Editing a minibinder against a CopY family regulator

The starting design was a helical minibinder of 81 residues, set against a CopY family transcriptional regulator from Actinomycetes. Its third helix supplied most of the interface, with help from the first. All structures and binding effects were computed with a model rather than measured.

Target sequence: MRPFGELEAEIMRVVWQSEEPLTARSLTDRLAEQRPLAVTTVMTITERLREKGWLTRAKDGRSFRYSAARSADDYTADLMSRALEASTDPANALARFAGRLSSQEAAALREALNQSPPDSAATDRR

Starting binder: SKELARIYAEHDRKVAKLDKSFDKDMAKAYKKYAKKGGSPEDLKENPDIIDDIAFDAEEKFLKKRGKANKDLAKAKAKAAQ

The predicted pose of the binder on its target:
């Protein structure tokens, strides 16, 4: 299951790649090469993403600007969590996933797990 | 459920009306820009001008969208009782 529709994912991709907050108009312009959309469509979708906690909106003079509230890595983590929640055997799925990791990915995962307290992992399983 | 589907359908109709109202407001904003001597070439060269002329239409749209979302949340909460 995807947390976003295809168009929502395209908008988030543009925002994650941007070095600065974007207006709905500037988002529309950046999307136009691949997907021409009305500004009202982009505004509706950006407000939906803000309501879901993926974007923040700020007023800057006489413009409204959007920036990412959550990272692309948070999106990837959400996808992984949903896949595990849908699994009938999460421990086996994790073992198979771990067997596919590169050495660098395995080292990063070990480091992240070493920073996670064992009590929080046991508590989550309750 | 059928009740949640009806609630979302009413919300979608409200949003569609807001899209039409925004289109009308933007058309008026572009006419006002042209009456003040603004040129289409300036908009292409300085896209930030579009943000400024659109501000009132965007603010109105966002305010009404916020109310529609609040009404949706109320309807969903009432249906869950």
């Amino acid at each position: 299951m995807r947390p976003f529709g295809e168009l929502e994912a395209e908008i988030m991709r543009v925002v994650w790649q941007s070095e600065e907050p974007l207006t709905a108009r500037s988002l529309t312009d950046r999307l136009a090469e691949q997907r021409p959309l009305a500004v009202t469509t982009v505004m509706t979708i950006t407000e939906r993403l803000r309501e879901k906690g993926w974007l923040t909106r700020a007023k800057d003079g006489r413009s409204f600007r959007y920036s990412a509230a959550r990272s692309a890595d948070d999106y990837t983590a959400d996808l992984m969590s949903r896949a595990l929640e849908a699994s009938t055997d999460p421990a086996n799925a994790l073992a198979r996933f771990a067997g596919r990791l590169s050495s660098q990915e395995a080292a990063a995962l070990r480091e992240a797990l070493n920073q996670s307290p064992p009590d929080s992992a046991a508590t989550d399983r309750r | 459920s059928k009740e949640l589907a009806r609630i979302y359908a009413e919300h979608d109709r409200k949003v569609a009306k807001l899209d039409k109202s925004f289109d009308k407001d933007m058309a008026k904003a572009y006419k006002k820009y042209a009456k003040k001597g603004g040129s289409p070439e300036d908009l292409k060269e300085n896209p930030d001008i579009i943000d400024d002329i659109a501000f009132d239409a965007e603010e109105k749209f966002l305010k009404k969208r916020g109310k529609a979302n609040k009404d949706l949340a109320k309807a969903k909460a009432k249906a869950a009782q």

The binder's D48, D51, D52 and D56 formed salt bridges with the target's R25 or R62. Its F22, F55, F61 and L62 covered a surface around target M43 and F64, while its R65 and N69 reached target E51. Each trial was built on and compared with the best design so far, called the current lead.

Trial 1 made the edits D51→M + N69→Q. Binder D51 had hydrogen-bonded to target T23 and paired with R25, while N69 had hydrogen-bonded to target E51. The pair was predicted to diminish binding greatly, and no reliable pose emerged. Methionine cannot form a salt bridge, which may have mattered, but the two effects could not be separated.

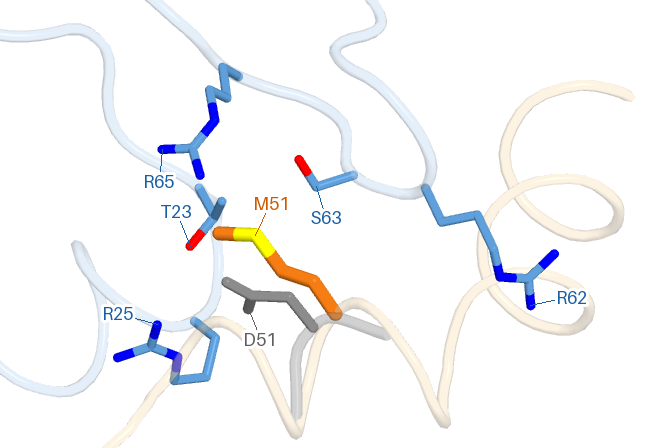
D51→M overlaid on the earlier pose near target T23 and R25, with the old side chain gray, the new one orange and target residues blue. These views use one predicted model apiece and draw its polar contacts as dashes; some don't hold up in repeat predictions, and the text doesn't count them.

Trial 2 tried D19→Q + D23→N in the first helix, where D19 rested against target T40 and D23 only grazed it. These edits were predicted to boost binding, and the variant became the current lead. Q19 still met T40, and N23 had no steady partner. Elsewhere, binder F61 gained contact with T40, while D48 lost target R25 and E58 lost target F64. Neutral amides may be easier than acids to shield from water here, though neither edit could be credited alone.

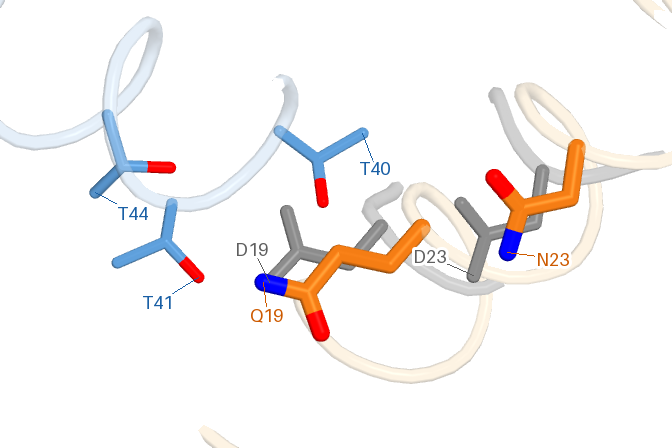
D19→Q + D23→N beside target T40, T41 and T44.

Trial 3 combined P47→E + L62→F. P47 had brushed target R25, and L62 had nestled among target M43, E47, R57 and F64. Binding was predicted to diminish sharply, and the binder's placement was uncertain. The ring may have been too bulky for the leucine's space, or losing proline may have loosened the backbone.

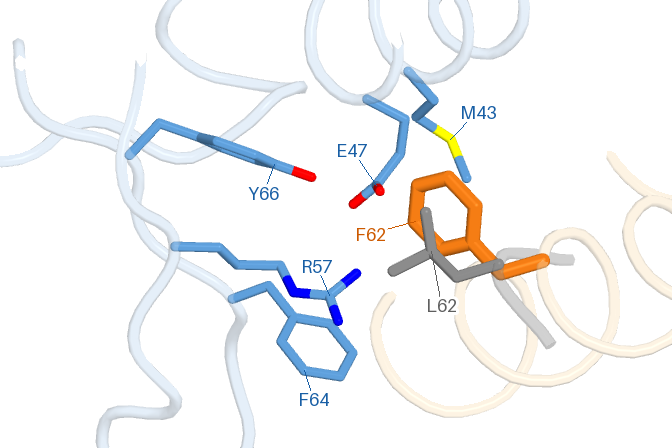
L62→F among target M43, E47, R57 and F64.

Trial 4 tested D51→S alone, replacing the acid that touched target T23 and paired with R25. This was predicted to diminish binding severely. S51 only skimmed target R62 and S63, and binder Q19 lost contact with target T40. Short and uncharged, serine probably could not replace the salt bridge as an anchor.

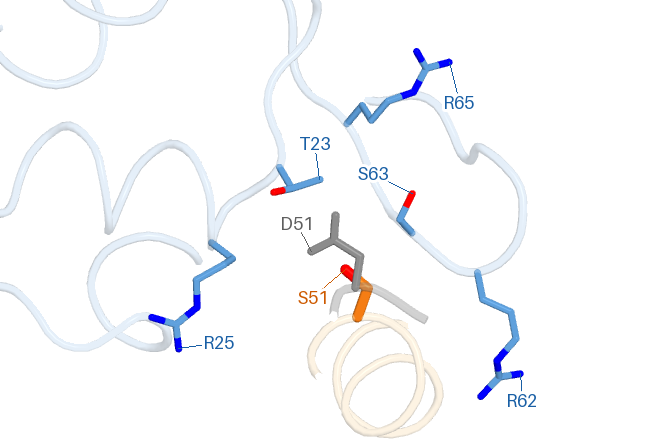
D51→S with target T23, R25, R62 and S63.

Trial 5 introduced D52→W + F55→Q. D52 had paired with target R62, and F55 had lain against target K59, R62, S63 and F64. The prediction was for much diminished binding, with no dependable pose. A salt bridge and a well-surrounded ring were removed together, so either loss, or tryptophan's bulk, could have contributed.

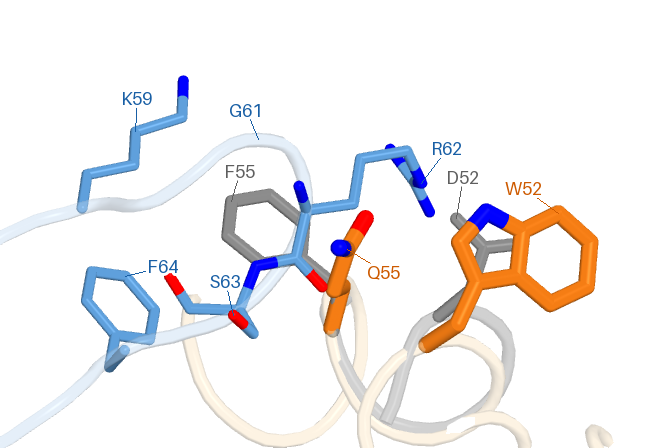
D52→W + F55→Q overlaid on the earlier pose near target K59, R62 and F64.

Trial 6 made the single edit F55→W, enlarging the ring that lay on target K59, R62, S63 and F64. It was predicted to diminish binding greatly. W55 touched the same residues, so the contacts did not explain the result. The larger ring may simply have matched the surface less well.

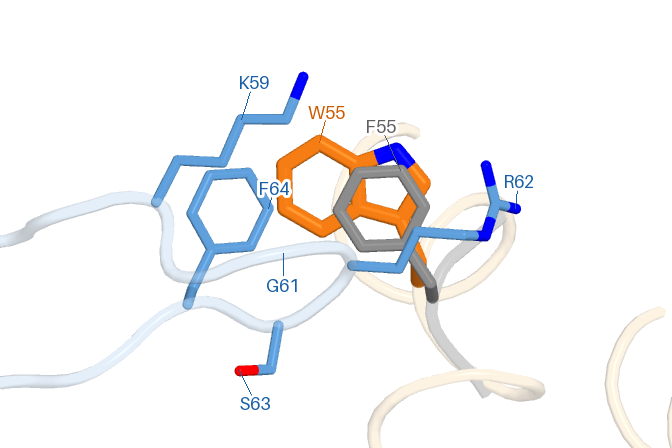
F55→W against target K59, R62, S63 and F64.

Trial 7 used F55→D to put an acid where the ring had met target K59, R62, S63 and F64. Predicted binding diminished steeply, and the complex could not be modelled with confidence. Despite its positive charges, this patch probably needed broad packing, which the carbon stems of lysine and arginine can share with a ring.

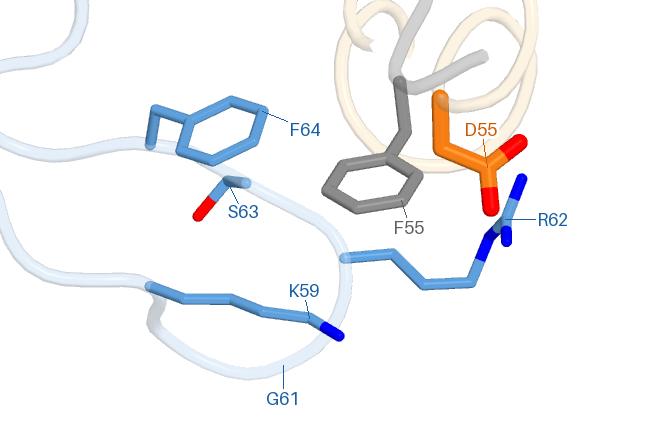
F55→D overlaid on the earlier pose near target K59, R62 and F64.

Trial 8 applied F55→M + L62→P to two residues whose contacts both included target F64. Together they were predicted to diminish binding heavily, leaving no trustworthy pose. Proline tends to break helices and may have distorted the third, so methionine could not be judged separately.

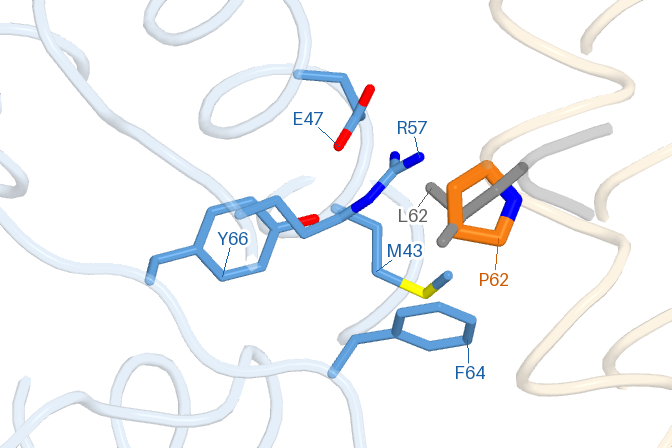
L62→P overlaid on the earlier pose near target M43, R57 and F64.

Trial 9 paired I50→L + F55→R. I50 had leaned on target R25, and F55 on the patch around target R62 and F64. Binding was expected to diminish greatly, and the pose was unresolved. Arginine may have been repelled by target K59 and R62, although the leucine's part was unknown.

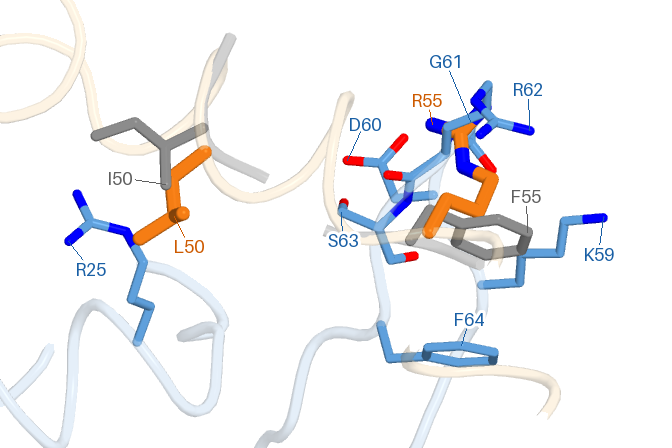
I50→L + F55→R overlaid on the earlier pose near target R25, K59, R62 and F64.

Trial 10 brought in D52→K + E59→Q, where D52 had paired with target R62 and E59 had touched target F64. The edits were predicted to diminish binding sharply. Q59 kept its contact, but K52 hardly reached R62. Binder D48 and D51 gained contacts around target R25, to no avail. Placing lysine near arginine was a plausible cause, though it was not tested alone.

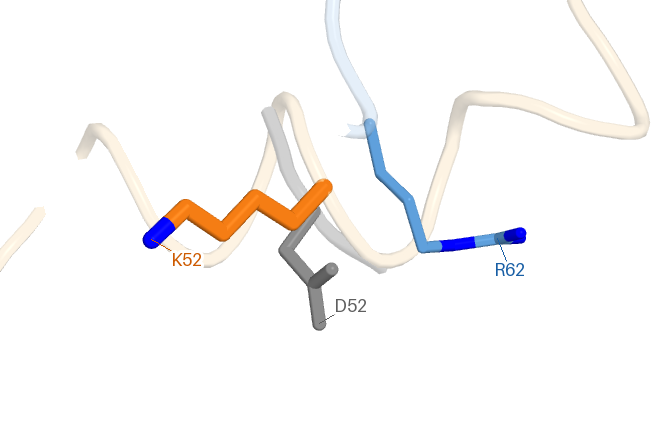
D52→K beside target R62.

Trial 11 made two rings polar with F55→E + F61→Q. F55 had covered the patch around target F64, and F61 had rested on target T40 and M43. Computed binding diminished by a wide margin, and no convincing pose was found. The loss of nonpolar packing at both sites was a likely reason.

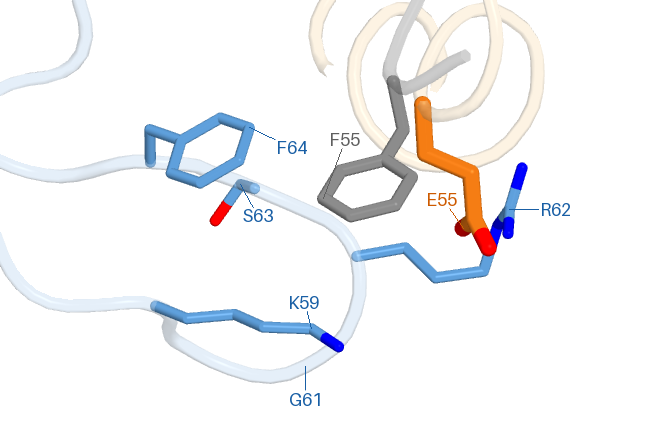
F55→E overlaid on the earlier pose near target K59, R62 and F64.

Trial 12 tried E58→A + F61→P. Both old residues had touched target M43, and F61 also met T40. This combination was predicted to diminish binding severely. With no reliable pose to inspect, a proline-distorted helix and poorer coverage of M43 both remained possible explanations.

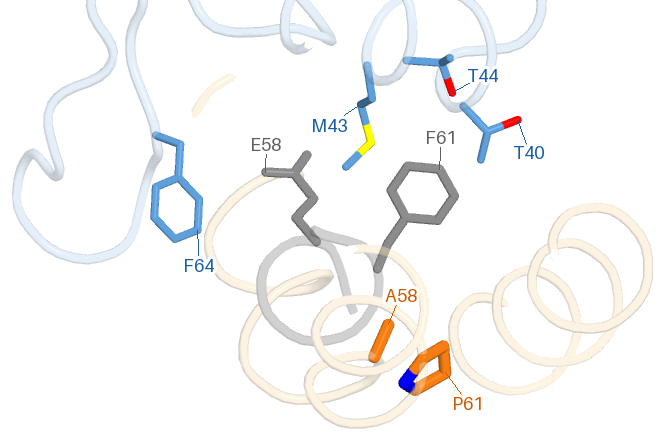
E58→A + F61→P overlaid on the earlier pose near target T40, M43 and F64.

Trial 13 joined D51→H + F55→W, altering the acid at target T23 and R25 and the ring beside target F64. Greatly diminished binding was predicted, and the binder could not be placed confidently. The tryptophan had already fared poorly alone, and a mostly neutral histidine probably could not sustain the salt bridge.

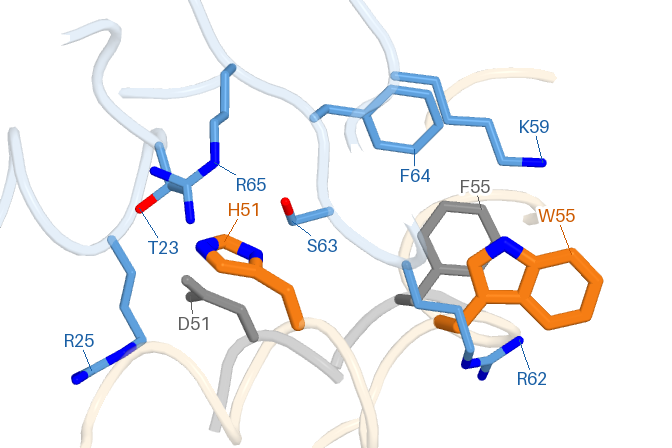
D51→H + F55→W overlaid on the earlier pose near target T23, R25, R62 and F64.

Trial 14 tested R65→L. The binder's R65 had touched target T44 and paired with E51, but it also lay near the target's positively charged R48. The edit was predicted to boost binding and was carried into the current lead. L65 settled against target T44 and E47. Binder P47 gained packing and a backbone hydrogen bond with target R25, and D48 regained its salt bridge there, while L62 lost target M43 and E47. Relief from repulsion, together with nonpolar packing, seemingly outweighed the lost pairing with E51.

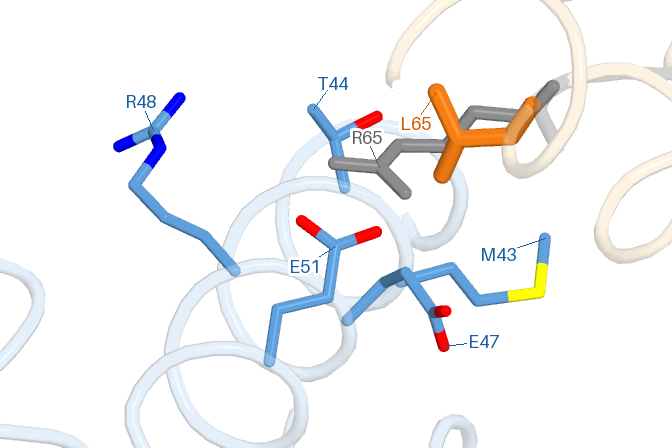
R65→L among target T44, E47, R48 and E51.

Trial 15 reversed a charge with D48→R, at a residue that had paired with target R25. Predicted binding stayed about the same. The new arginine paired with target D60 instead, though it lay near the target's own R65. Binder D51 left target T23 and gained target S63 and R65, so new contacts may have offset the losses.

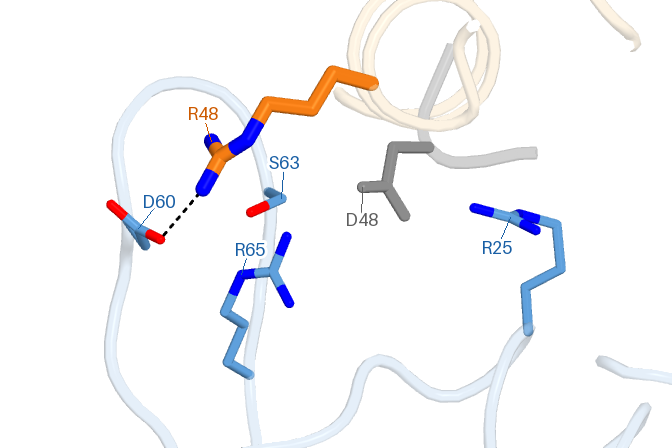
D48→R with target R25, D60 and R65.

Trial 16 placed Q19→W where glutamine had rested on target T40. It was predicted to leave binding essentially unchanged and was not kept. W19 retained T40 and hydrogen-bonded to target T44, but binder F61 and L65 lost their respective contacts with those threonines. The gain and losses may have cancelled.

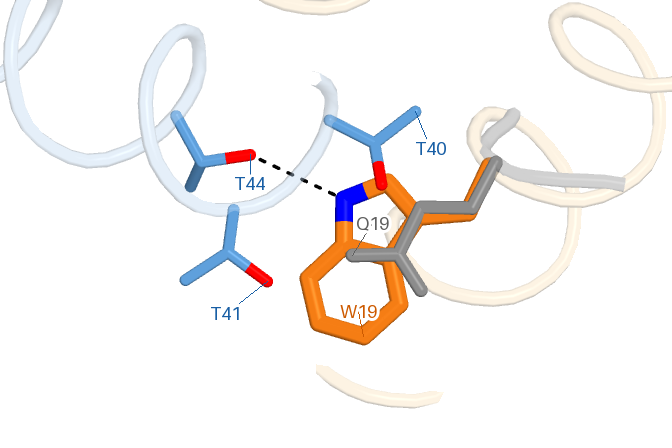
Q19→W beside target T40, T41 and T44.

Trial 17 combined D52→Q + F55→Y. D52 had held target R62 through a salt bridge and a backbone hydrogen bond, and F55 had lain on target K59, R62, S63 and F64. Little change in binding was predicted, so the current lead stood. Q52 only brushed R62, while Y55 hydrogen-bonded to K59 and kept the other contacts. Tyrosine probably preserved the fit because its ring closely resembles phenylalanine's.

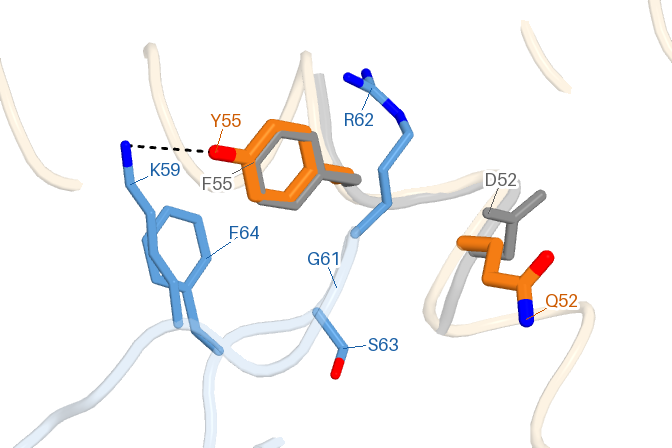
D52→Q + F55→Y against target K59, R62, S63 and F64.

Trial 18 made D52→S alone, removing the acid paired with target R62. Binding was predicted to hold roughly level, and the edit was not adopted. S52 scarcely touched R62, suggesting that this salt bridge was dispensable in the current lead, perhaps because binder D56 also paired with that arginine.

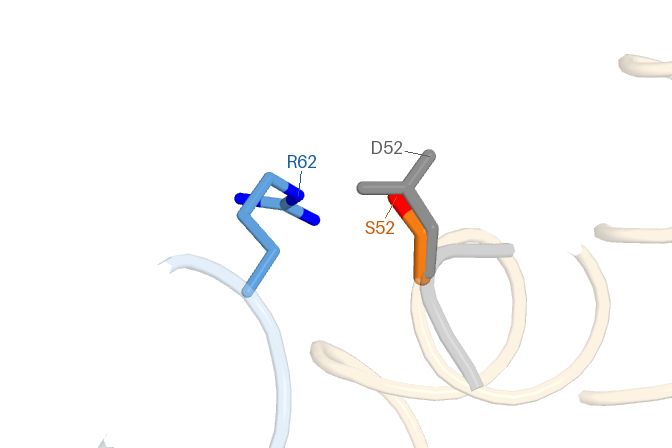
D52→S beside target R62.

The best design overall came from trial 14 and carried D19→Q + D23→N + R65→L. Together these edits were predicted to boost binding greatly over the start, and the interface was modelled with confidence.

Final binder: SKELARIYAEHDRKVAKLQKSFNKDMAKAYKKYAKKGGSPEDLKENPDIIDDIAFDAEEKFLKKLGKANKDLAKAKAKAAQ

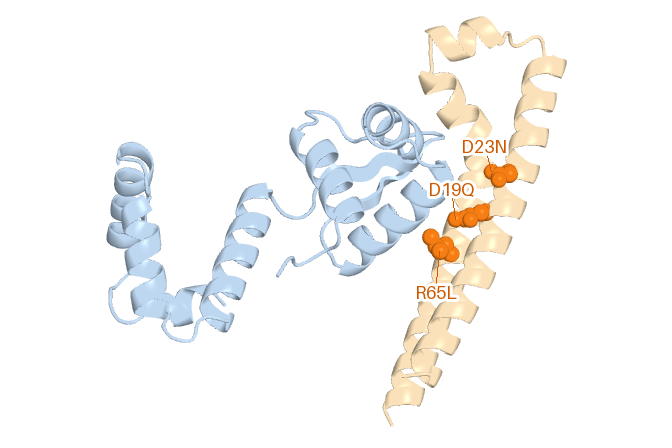
The final complex, with the target pale blue, the binder pale orange and the side chains from D19→Q + D23→N + R65→L as orange spheres.

For this target, the predictions most clearly favored an aspartate at binder position 51, facing target T23 and R25, and a phenylalanine-sized ring at 55, lying across target K59, R62, S63 and F64. Tyrosine was tolerated there alongside D52→Q. They also favored leucine over arginine at 65, near target R48, and neutral amides at 19 and 23, tested as a pair. Binder F22, F61 and L62 supplied nonpolar packing around target M43 and F64, though none was edited alone.

Binder positions 19, 48 and 52 had some freedom, accepting tryptophan, arginine and serine respectively with little predicted effect. The predictions disfavored serine at 51 and either tryptophan or aspartate at 55. On the weaker evidence of paired edits, they also argued against lysine at 52, arginine at 55, a bulky ring at 62 and proline at 61 or 62.